The target is a BolA family transcriptional regulator from Gammaproteobacteria; the sequence used here may be only one domain of it. The binder is a nanobody, a single antibody domain that reaches its target mainly through three loops, CDR1, CDR2 and CDR3. Residues are numbered straight along each chain as shown, not by an antibody scheme.

Target sequence: MRPNELKSLLETAFPGARIEVASPDDVHFQAVVVAETFAGQATLARHRMVYAALGKRMGGEVHALSLRTLTPAEAEGG

Starting binder sequence: QVQLVETGGGLVQAGGSLRLSCVASGGTSIPLFSGWFRQAPGKERDFVAGIRYSSNRLYYQDSVKGRFTISRDNAKNTVYLQMNSLKPEDTAVYYCKARAYLLGRGIEEINVWGRGTLVTVSS

The two are predicted to dock like this:
């Protein structure tokens, strides 16, 4: 899995979200997802929403994924 | 590491215009804030103008509103400050600041300042 492919999958799953993805080896990934749909959700729930969007790719093509999940308000408040 | 480089400072007469540029380089990041600050001799560094990326809201210090315009070109990783109707009290070193998440070995929130560019407005 290339970082741009993962970014595109996440953009489809979270329309209007700000997303960036990096990976040194195309199997261990880091992603930041800034999305309104995270409002009112605890971190674990947000991460599960991301994992659900990846489905079977988690543990396969995406061997490991480190996440930062934010609402737009949280991203601005820093 | 992300680095910020300011250009466009110089000497200008009152009533004149300058455009400052701030180019960001290094790493994969998602920007959260970009802005301009200024520091006159003997004064604290003051906010001038900023962009909050998630809201796309623009912010200005009251004394520059209507004279200064902040803008960005995401393709060039550049933030601009257009300064019109300059006054001697605008004389300062102007600094670019960015806040972002930097991706790489981990996800890290960073705050980065440029080295500054001097703007001198003569009467």
């Amino acid at each position: 899995m290339r970082p741009n492919e993962l970014k595109s999958l996440l953009e489809t799953a979270f329309p209007g979200a700000r997303i960036e993805v990096a990976s040194p080896d195309d199997v261990h990934f880091q992603a930041v997802v800034v999305a309104e749909t995270f409002a009112g959700q605890a971190t674990l729930a947000r991460h599960r929403m991301v994992y659900a969007a990846l489905g079977k790719r988690m543990g396969g093509e995406v061997h490991a994924l480190s996440l930062r999940t934010l609402t737009p308000a949280e991203a601005e408040g820093g | 590491q992300v680095q910020l480089v300011e250009t466009g400072g110089g000497l200008v007469q009152a009533g004149g215009s300058l455009r400052l540029s701030c180019v960001a380089s290094g790493g994969t990041s998602i920007p959260l804030f970009s802005g301009w600050f200024r520091q006159a001799p003997g004064k604290e560094r003051d906010f001038v103008a900023g962009i909050r990326y998630s809201s796309n809201r623009l912010y200005y210090q009251d004394s520059v509103k209507g004279r200064f315009t902040i803008s960005r070109d995401n393709a060039k990783n550049t933030v601009y400050l257009q300064m019109n109707s300059l006054k001697p009290e605008d004389t300062a070193v102007y600094y670019c600041k960015a806040r972002a998440y930097l991706l790489g070995r981990g996800i890290e929130e960073i705050n980065v300042w440029g080295r500054g560019t001097l703007v001198t407005v003569s009467s």

The site combines strands and a helix. The strand residues R18 to A22, Q30, V32, L67, R68 and L70 offer a largely nonpolar surface, with charges at R18, E20 and R68. Beside it, helix residues P72, A75 and E76 add a small ridge ending in a negative charge.

In the starting pose, binder CDR1 (T28, I30, P31, L32) lies mostly along target R18 to A22, CDR2 (R52, S54, S55) meets R18, P72 and E76, and CDR3 (R99, Y101, L103, G104, I107) covers the strands. Both poses and outcomes here are computed by a structure prediction model; no experiment has checked them. Each mutant is compared with the parent, meaning the best design so far.

Mutant 1: R52T/L103S

The first mutant changes CDR2 and CDR3 together. In the parent, binder R52 lies against target E76, while binder L103 sits among target E20, V21, A22, Q30 and V32. How much does each side chain matter?

Predicted binding affinity following R52T/L103S turns out much lower, so the parent stays. The model offers no dependable pose, and new contacts cannot be read. Serine is small and polar, so it probably fills the nonpolar pocket around V21 and V32 poorly; losing the positive charge near E76 may also hurt. The pair does not separate the two.

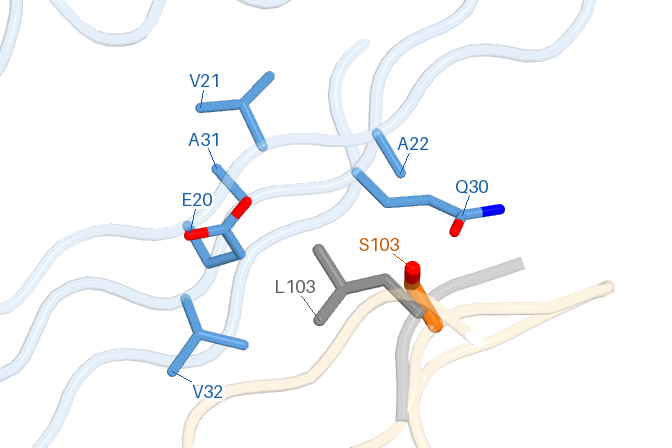
L103S laid onto the earlier design's pose, near target E20, V21, A22, Q30, A31 and V32, with the old side chain gray, the new one orange and the target's residues blue. Throughout, dashed lines are the polar contacts of just the one model drawn; the text follows the consensus of the predictions, so the two can differ.

Mutant 2: P31V

Binder P31, in CDR1, makes a backbone hydrogen bond to target R18. The edit replaces its ring with valine's branched side chain.

After P31V, the binder is predicted to hold on to the target more tightly than the parent does, and V31 is carried forward. The backbone hydrogen bond to R18 remains, and binder Y53 now rests against R18 as well. That extra contact may contribute, though the contacts alone do not settle why valine is preferred.

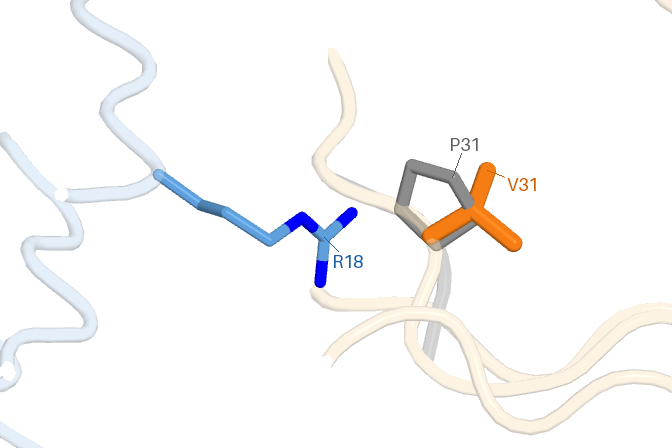
P31V beside target R18.

Mutant 3: S29T/R52K

Binder S29, in CDR1, only grazes target E20. Binder R52 lies against E76 and hydrogen-bonds to its backbone. Threonine adds a methyl group at 29; lysine keeps the positive charge at 52.

Grafting S29T/R52K onto the parent improves its predicted grip on the target, and both edits are carried forward. T29 still only grazes E20, and K52 still lies against E76 but without the hydrogen bond. Keeping a positive charge near E76 is sensible chemistry, but the contacts do not explain the gain, nor which edit supplies it.

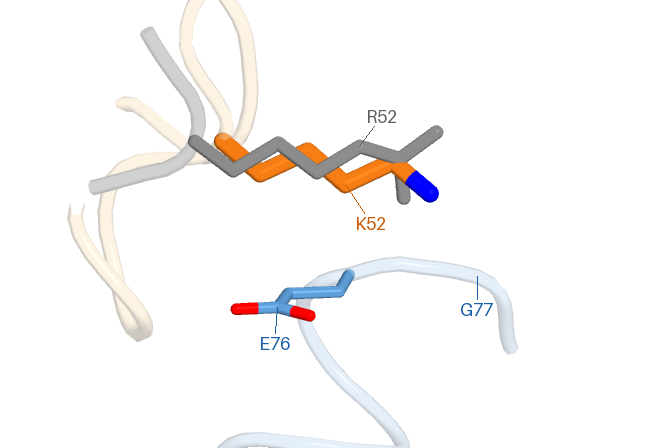
R52K near target E76 and G77.

Mutant 4: V31P/L58T

This mutant returns position 31 to proline and changes binder L58, a CDR2 residue with no steady contact to the target. V31 itself gives a backbone hydrogen bond to target R18.

Per the model, V31P/L58T probably impairs recognition of the target, and the parent stays. P31 keeps the hydrogen bond to R18, and T58 still has no steady contact. The contacts therefore do not explain the drop. It does agree with the earlier gain from P31V, although L58T could share the blame.

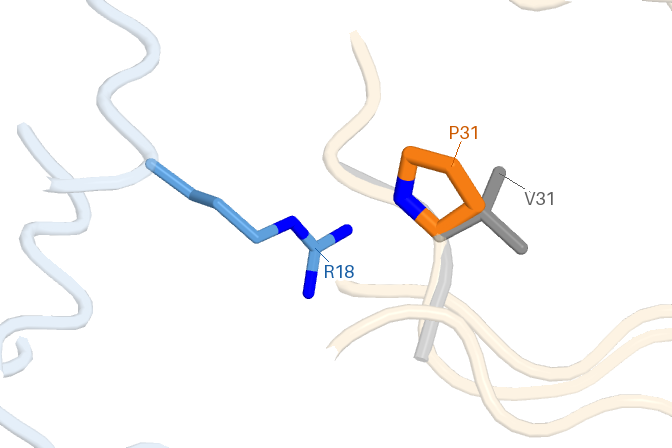
V31P beside target R18.

Mutant 5: I30L/S54G

Binder I30 is the nonpolar heart of CDR1, lying on target R18, I19, E20 and V32. Binder S54, in CDR2, hydrogen-bonds to R18 and touches P72. One edit reshapes a nonpolar side chain; the other removes a side chain.

I30L/S54G is likely close to a wash, and the parent stays. L30 keeps all of I30's contacts and adds V34, while G54 merely brushes R18, P72 and E76. Binder R99 also comes to rest on target G78. Perhaps the added nonpolar contact offsets the lost hydrogen bond, but the pair cannot show this.

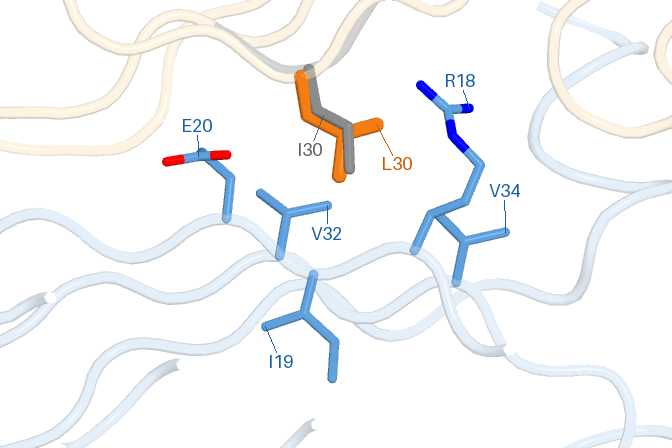
I30L among target R18, I19, E20, V32 and V34.

Mutant 6: V31D/Y101M

Position 31 sits by the positively charged target R18, so aspartate looks tempting on charge alone. Binder Y101, in CDR3, lies on target V32, R68 and L70 and hydrogen-bonds to R68; methionine is nonpolar but has neither ring nor hydroxyl.

The interaction made by the V31D/Y101M variant is predicted to lose a great deal of strength against the parent, which stays. D31 keeps the backbone hydrogen bond to R18, but S54 loses its own bond to that residue. M101 still covers V32 and L70 but leaves R68, while I107 gains a backbone hydrogen bond there. Loss of the tyrosine's contacts with R68 is a plausible cause, though V31D may contribute.

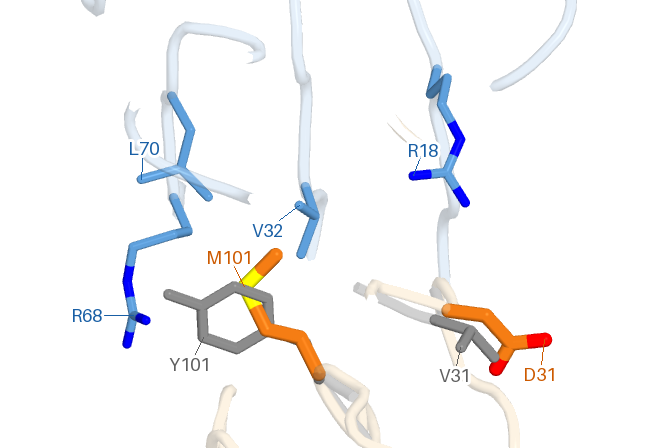
V31D and Y101M near target R18, V32, R68 and L70.

Mutant 7: T28G/Y53G

Both edits cut a side chain down to glycine. Binder T28, in CDR1, touches target E20 and A22; binder Y53, in CDR2, only grazes R18 in this parent.

Predicted binding affinity following T28G/Y53G turns out much lower, and the parent stays. G28 just grazes E20 and loses A22, while G53 still grazes R18. K52 gains a hydrogen bond to the backbone of E76, and R99 gains one to the backbone of G78 along with contact there. These do not make up the deficit. Lost side-chain surface is a likely reason, shared between the two positions.

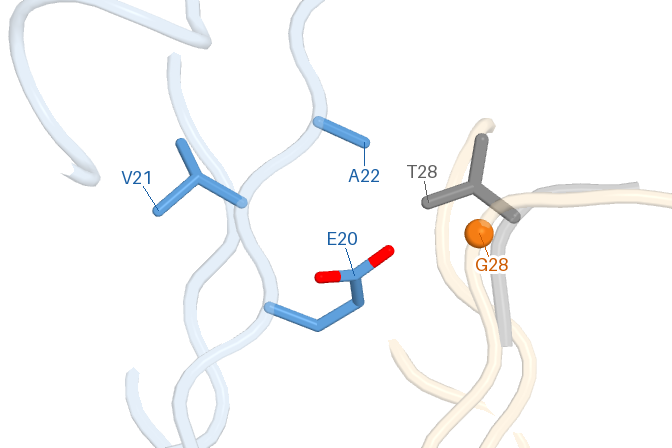
T28G near target E20, V21 and A22.

Mutant 8: T29Y/Y101R

Here binder T29, which grazes target E20, becomes a large aromatic residue. Binder Y101, which covers V32, R68 and L70 and hydrogen-bonds to R68, becomes arginine.

After T29Y/Y101R, the binder is predicted to hold on to the target far more loosely than the parent does, and the parent stays. No trustworthy pose emerges. Arginine at 101 would bring a positive charge towards the positive R68, a likely source of repulsion, but T29Y is not ruled out.

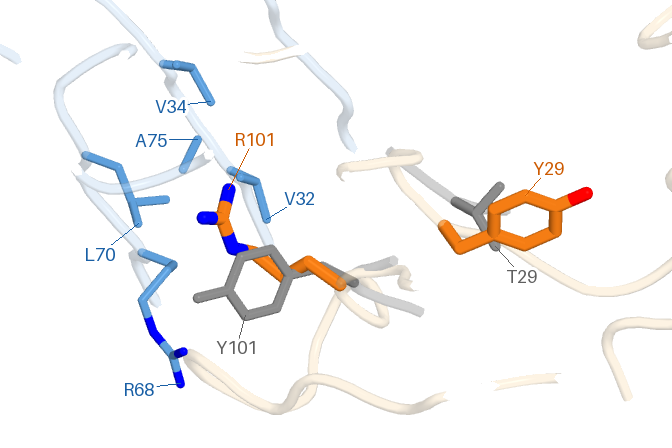
T29Y and Y101R laid onto the earlier design's pose, near target V32, V34, R68, L70 and A75.

Mutant 9: Y53Q/S54T

Two neighbouring CDR2 residues change. Binder Y53 grazes target R18; binder S54 hydrogen-bonds to R18 and touches P72.

Grafting Y53Q/S54T onto the parent leaves its predicted grip on the target about unchanged, and the parent stays. Q53 still grazes R18. T54 keeps the hydrogen bond and touches R18, P72 and E76. Threonine retains serine's hydroxyl, which probably explains why the bond survives.

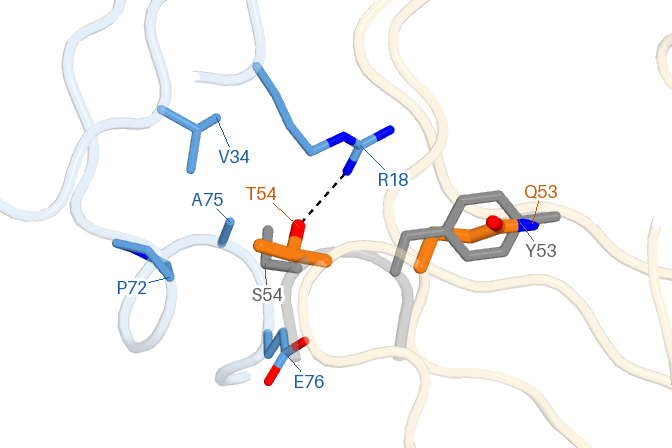
Y53Q and S54T near target R18, V34, P72, A75 and E76.

Mutant 10: I30N/Y101P

Binder I30 sits against target R18, I19, E20 and V32, and gets a polar amide. Binder Y101, on V32, R68 and L70, gives up its aromatic ring and hydroxyl for proline.

Per the model, I30N/Y101P probably impairs recognition of the target severely, so the parent stays. The pose is too uncertain to read. Asparagine is a poor match for nonpolar I19 and V32, and proline cannot replace tyrosine's side-chain hydrogen bond; either could be responsible.

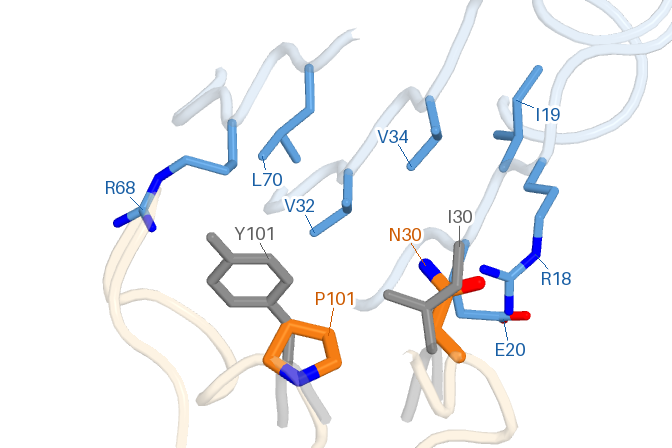
I30N and Y101P laid onto the earlier design's pose, near target R18, I19, E20, V32, V34, R68 and L70.

Mutant 11: T28W

Binder T28 touches target E20 and A22. This single edit asks what a much larger aromatic side chain does there.

T28W is likely a setback, and the parent stays. W28 still touches A22 but loses E20. The likely reason is size: the bulky ring system does not settle where the small threonine fitted.

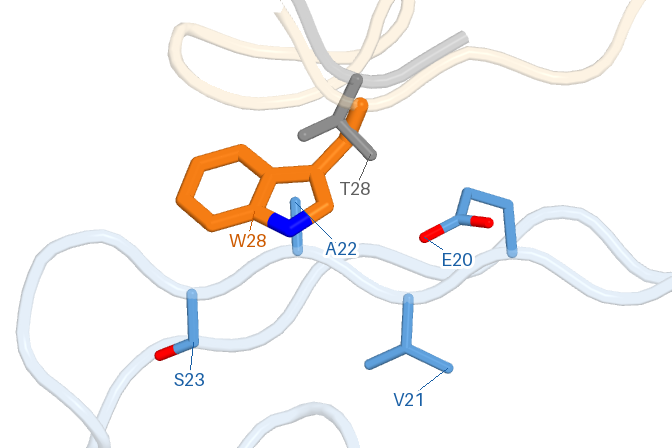
T28W near target E20, V21, A22 and S23.

Mutant 12: I30F/S55M

Binder I30 lies on target R18, I19, E20 and V32. Binder S55, in CDR2, hydrogen-bonds to E76 through both its backbone and its side chain. The edits bring an aromatic ring to 30 and a long, nonpolar side chain to 55.

The interaction made by the I30F/S55M variant is predicted to gain strength over the parent, and both edits are carried forward. F30 keeps I30's contacts and adds V34. M55 keeps the backbone hydrogen bond to E76 and now lies on P72 and E76. R99 loses its hydrogen bond to the backbone of A75, and L103 loses A31. Greater nonpolar contact probably outweighs those losses, but the edits are not separated.

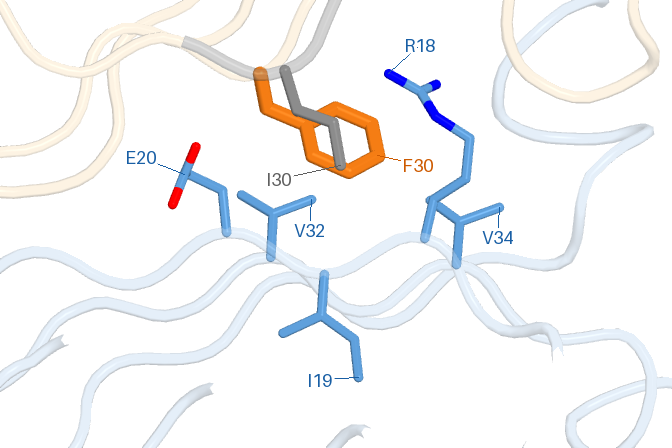
I30F among target R18, I19, E20, V32 and V34.

Mutant 13: L32I/L103I

Both edits swap leucine for its isomer isoleucine. Binder L32, in CDR1, touches target A75; binder L103 sits among E20, V21, A22, Q30 and V32.

Predicted binding affinity following L32I/L103I turns out lower, and the parent stays. I32 only skims A75 and E76, and I103 loses V21. The backbone hydrogen bond to Q30 passes from G104 to R105, and I107 leaves L67. With polarity unchanged, side-chain shape is the probable issue, at one position or both.

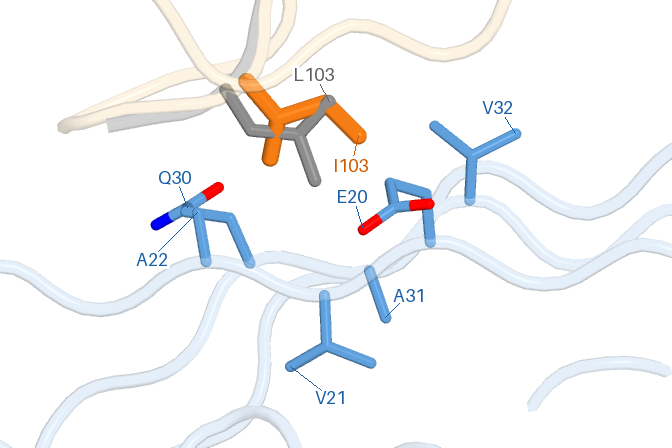
L103I near target E20, V21, A22, Q30, A31 and V32.

Mutant 14: F30D

Binder F30 now lies on target R18, I19, E20, V32 and V34. This single edit replaces its ring with a short, negatively charged side chain.

After F30D, the binder is predicted to hold on to the target far more loosely than the parent does, so the parent stays. There is no reliable pose. A charge is likely costly beside I19, V32 and V34, and E20 is negative too.

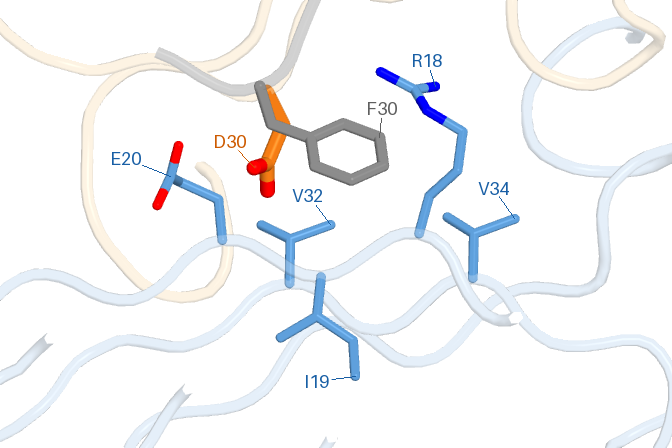
F30D laid onto the earlier design's pose, near target R18, I19, E20, V32 and V34.

Mutant 15: L103Y/I107D

Both edits fall in CDR3. Binder L103 fills the space among target E20, V21, A22, Q30 and V32. Binder I107 covers Q30, V32, L67 and R68, with a backbone hydrogen bond to R68.

Grafting L103Y/I107D onto the parent greatly loosens its predicted grip on the target, and the parent stays. The pose cannot be relied on. Tyrosine may be too large for leucine's place, and aspartate puts a charge against nonpolar V32 and L67; the pair leaves their shares open.

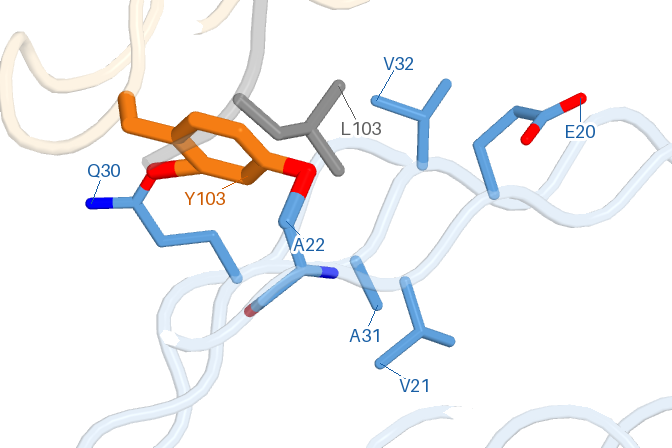
L103Y near target E20, V21, A22, Q30, A31 and V32.

Mutant 16: R99T

Binder R99, in CDR3, only skims target A75 and E76 in this parent. Threonine removes its length and positive charge.

Per the model, R99T probably leaves recognition of the target about intact, and the parent stays. T99 has no steady contact with the target. Since R99 was contributing little contact, there was probably little to lose.

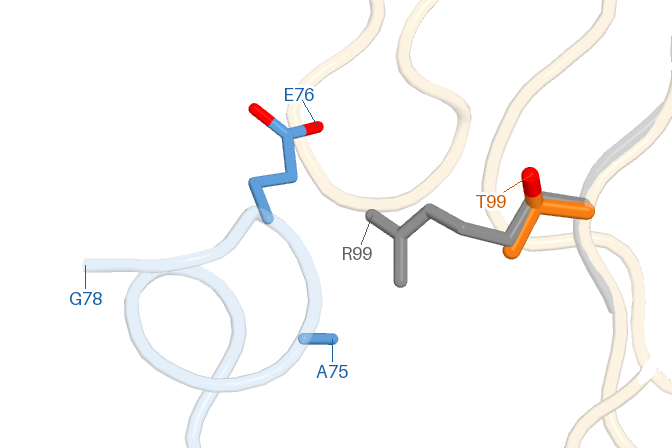
R99T near target A75, E76 and G78.

Mutant 17: Y53F/L103P

Binder Y53 rests on target R18, and phenylalanine removes only its hydroxyl. Binder L103, among E20, V21, A22, Q30 and V32, becomes proline.

Y53F/L103P is likely a severe setback, and the parent stays. No dependable pose is available. Proline is smaller than leucine and probably fills the site less well, but Y53F was not tested alone.

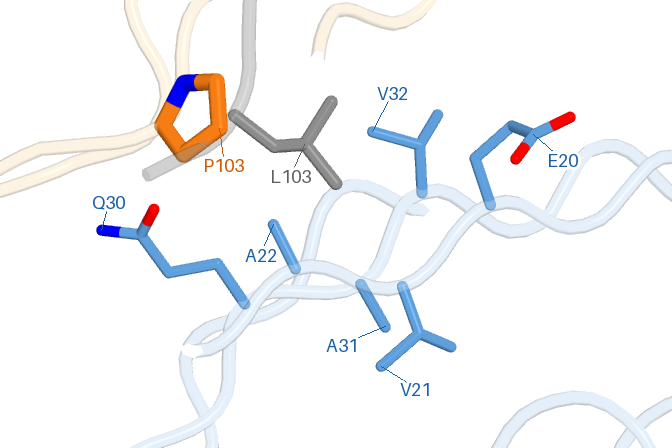
L103P near target E20, V21, A22, Q30, A31 and V32.

The final design

The overall best is the mutant 12 design, which carries P31V, S29T, R52K, I30F and S55M. It is predicted to bind far better than the start.

Final binder sequence: QVQLVETGGGLVQAGGSLRLSCVASGGTTFVLFSGWFRQAPGKERDFVAGIKYSMNRLYYQDSVKGRFTISRDNAKNTVYLQMNSLKPEDTAVYYCKARAYLLGRGIEEINVWGRGTLVTVSS

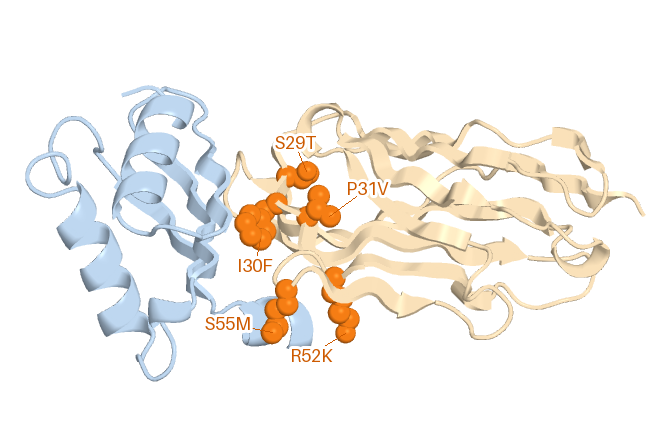
The whole final complex, with the target pale blue, the binder pale orange and the side chains that differ from the start shown as orange spheres.

What this target wants from a binder

The predictions favor a nonpolar side chain at binder position 30, against target I19, V32 and V34. Isoleucine and leucine serve, phenylalanine appears in the best design, and aspartate alone is strongly disfavored. At 103, leucine outlasts serine, isoleucine, tyrosine and proline, though always in paired edits. At 101, tyrosine likewise outlasts methionine, arginine and proline, which suggests an aromatic residue able to engage V32, R68 and L70. I107 also covers the strands, and its one replacement, aspartate, came in a failing pair.

Around the edge, a small threonine suits 28 better than tryptophan, and valine is favored at 31 beside R18. Near E76, lysine at 52 and methionine at 55 belong to the best design, but their separate effects are unknown. Positions 54 and 99 look more tolerant. The things to avoid are charge or strong polarity against the nonpolar strands, and added positive charge near R18 or R68. Binder R72 already sits close to R18 with like charge, and no edit has tested it.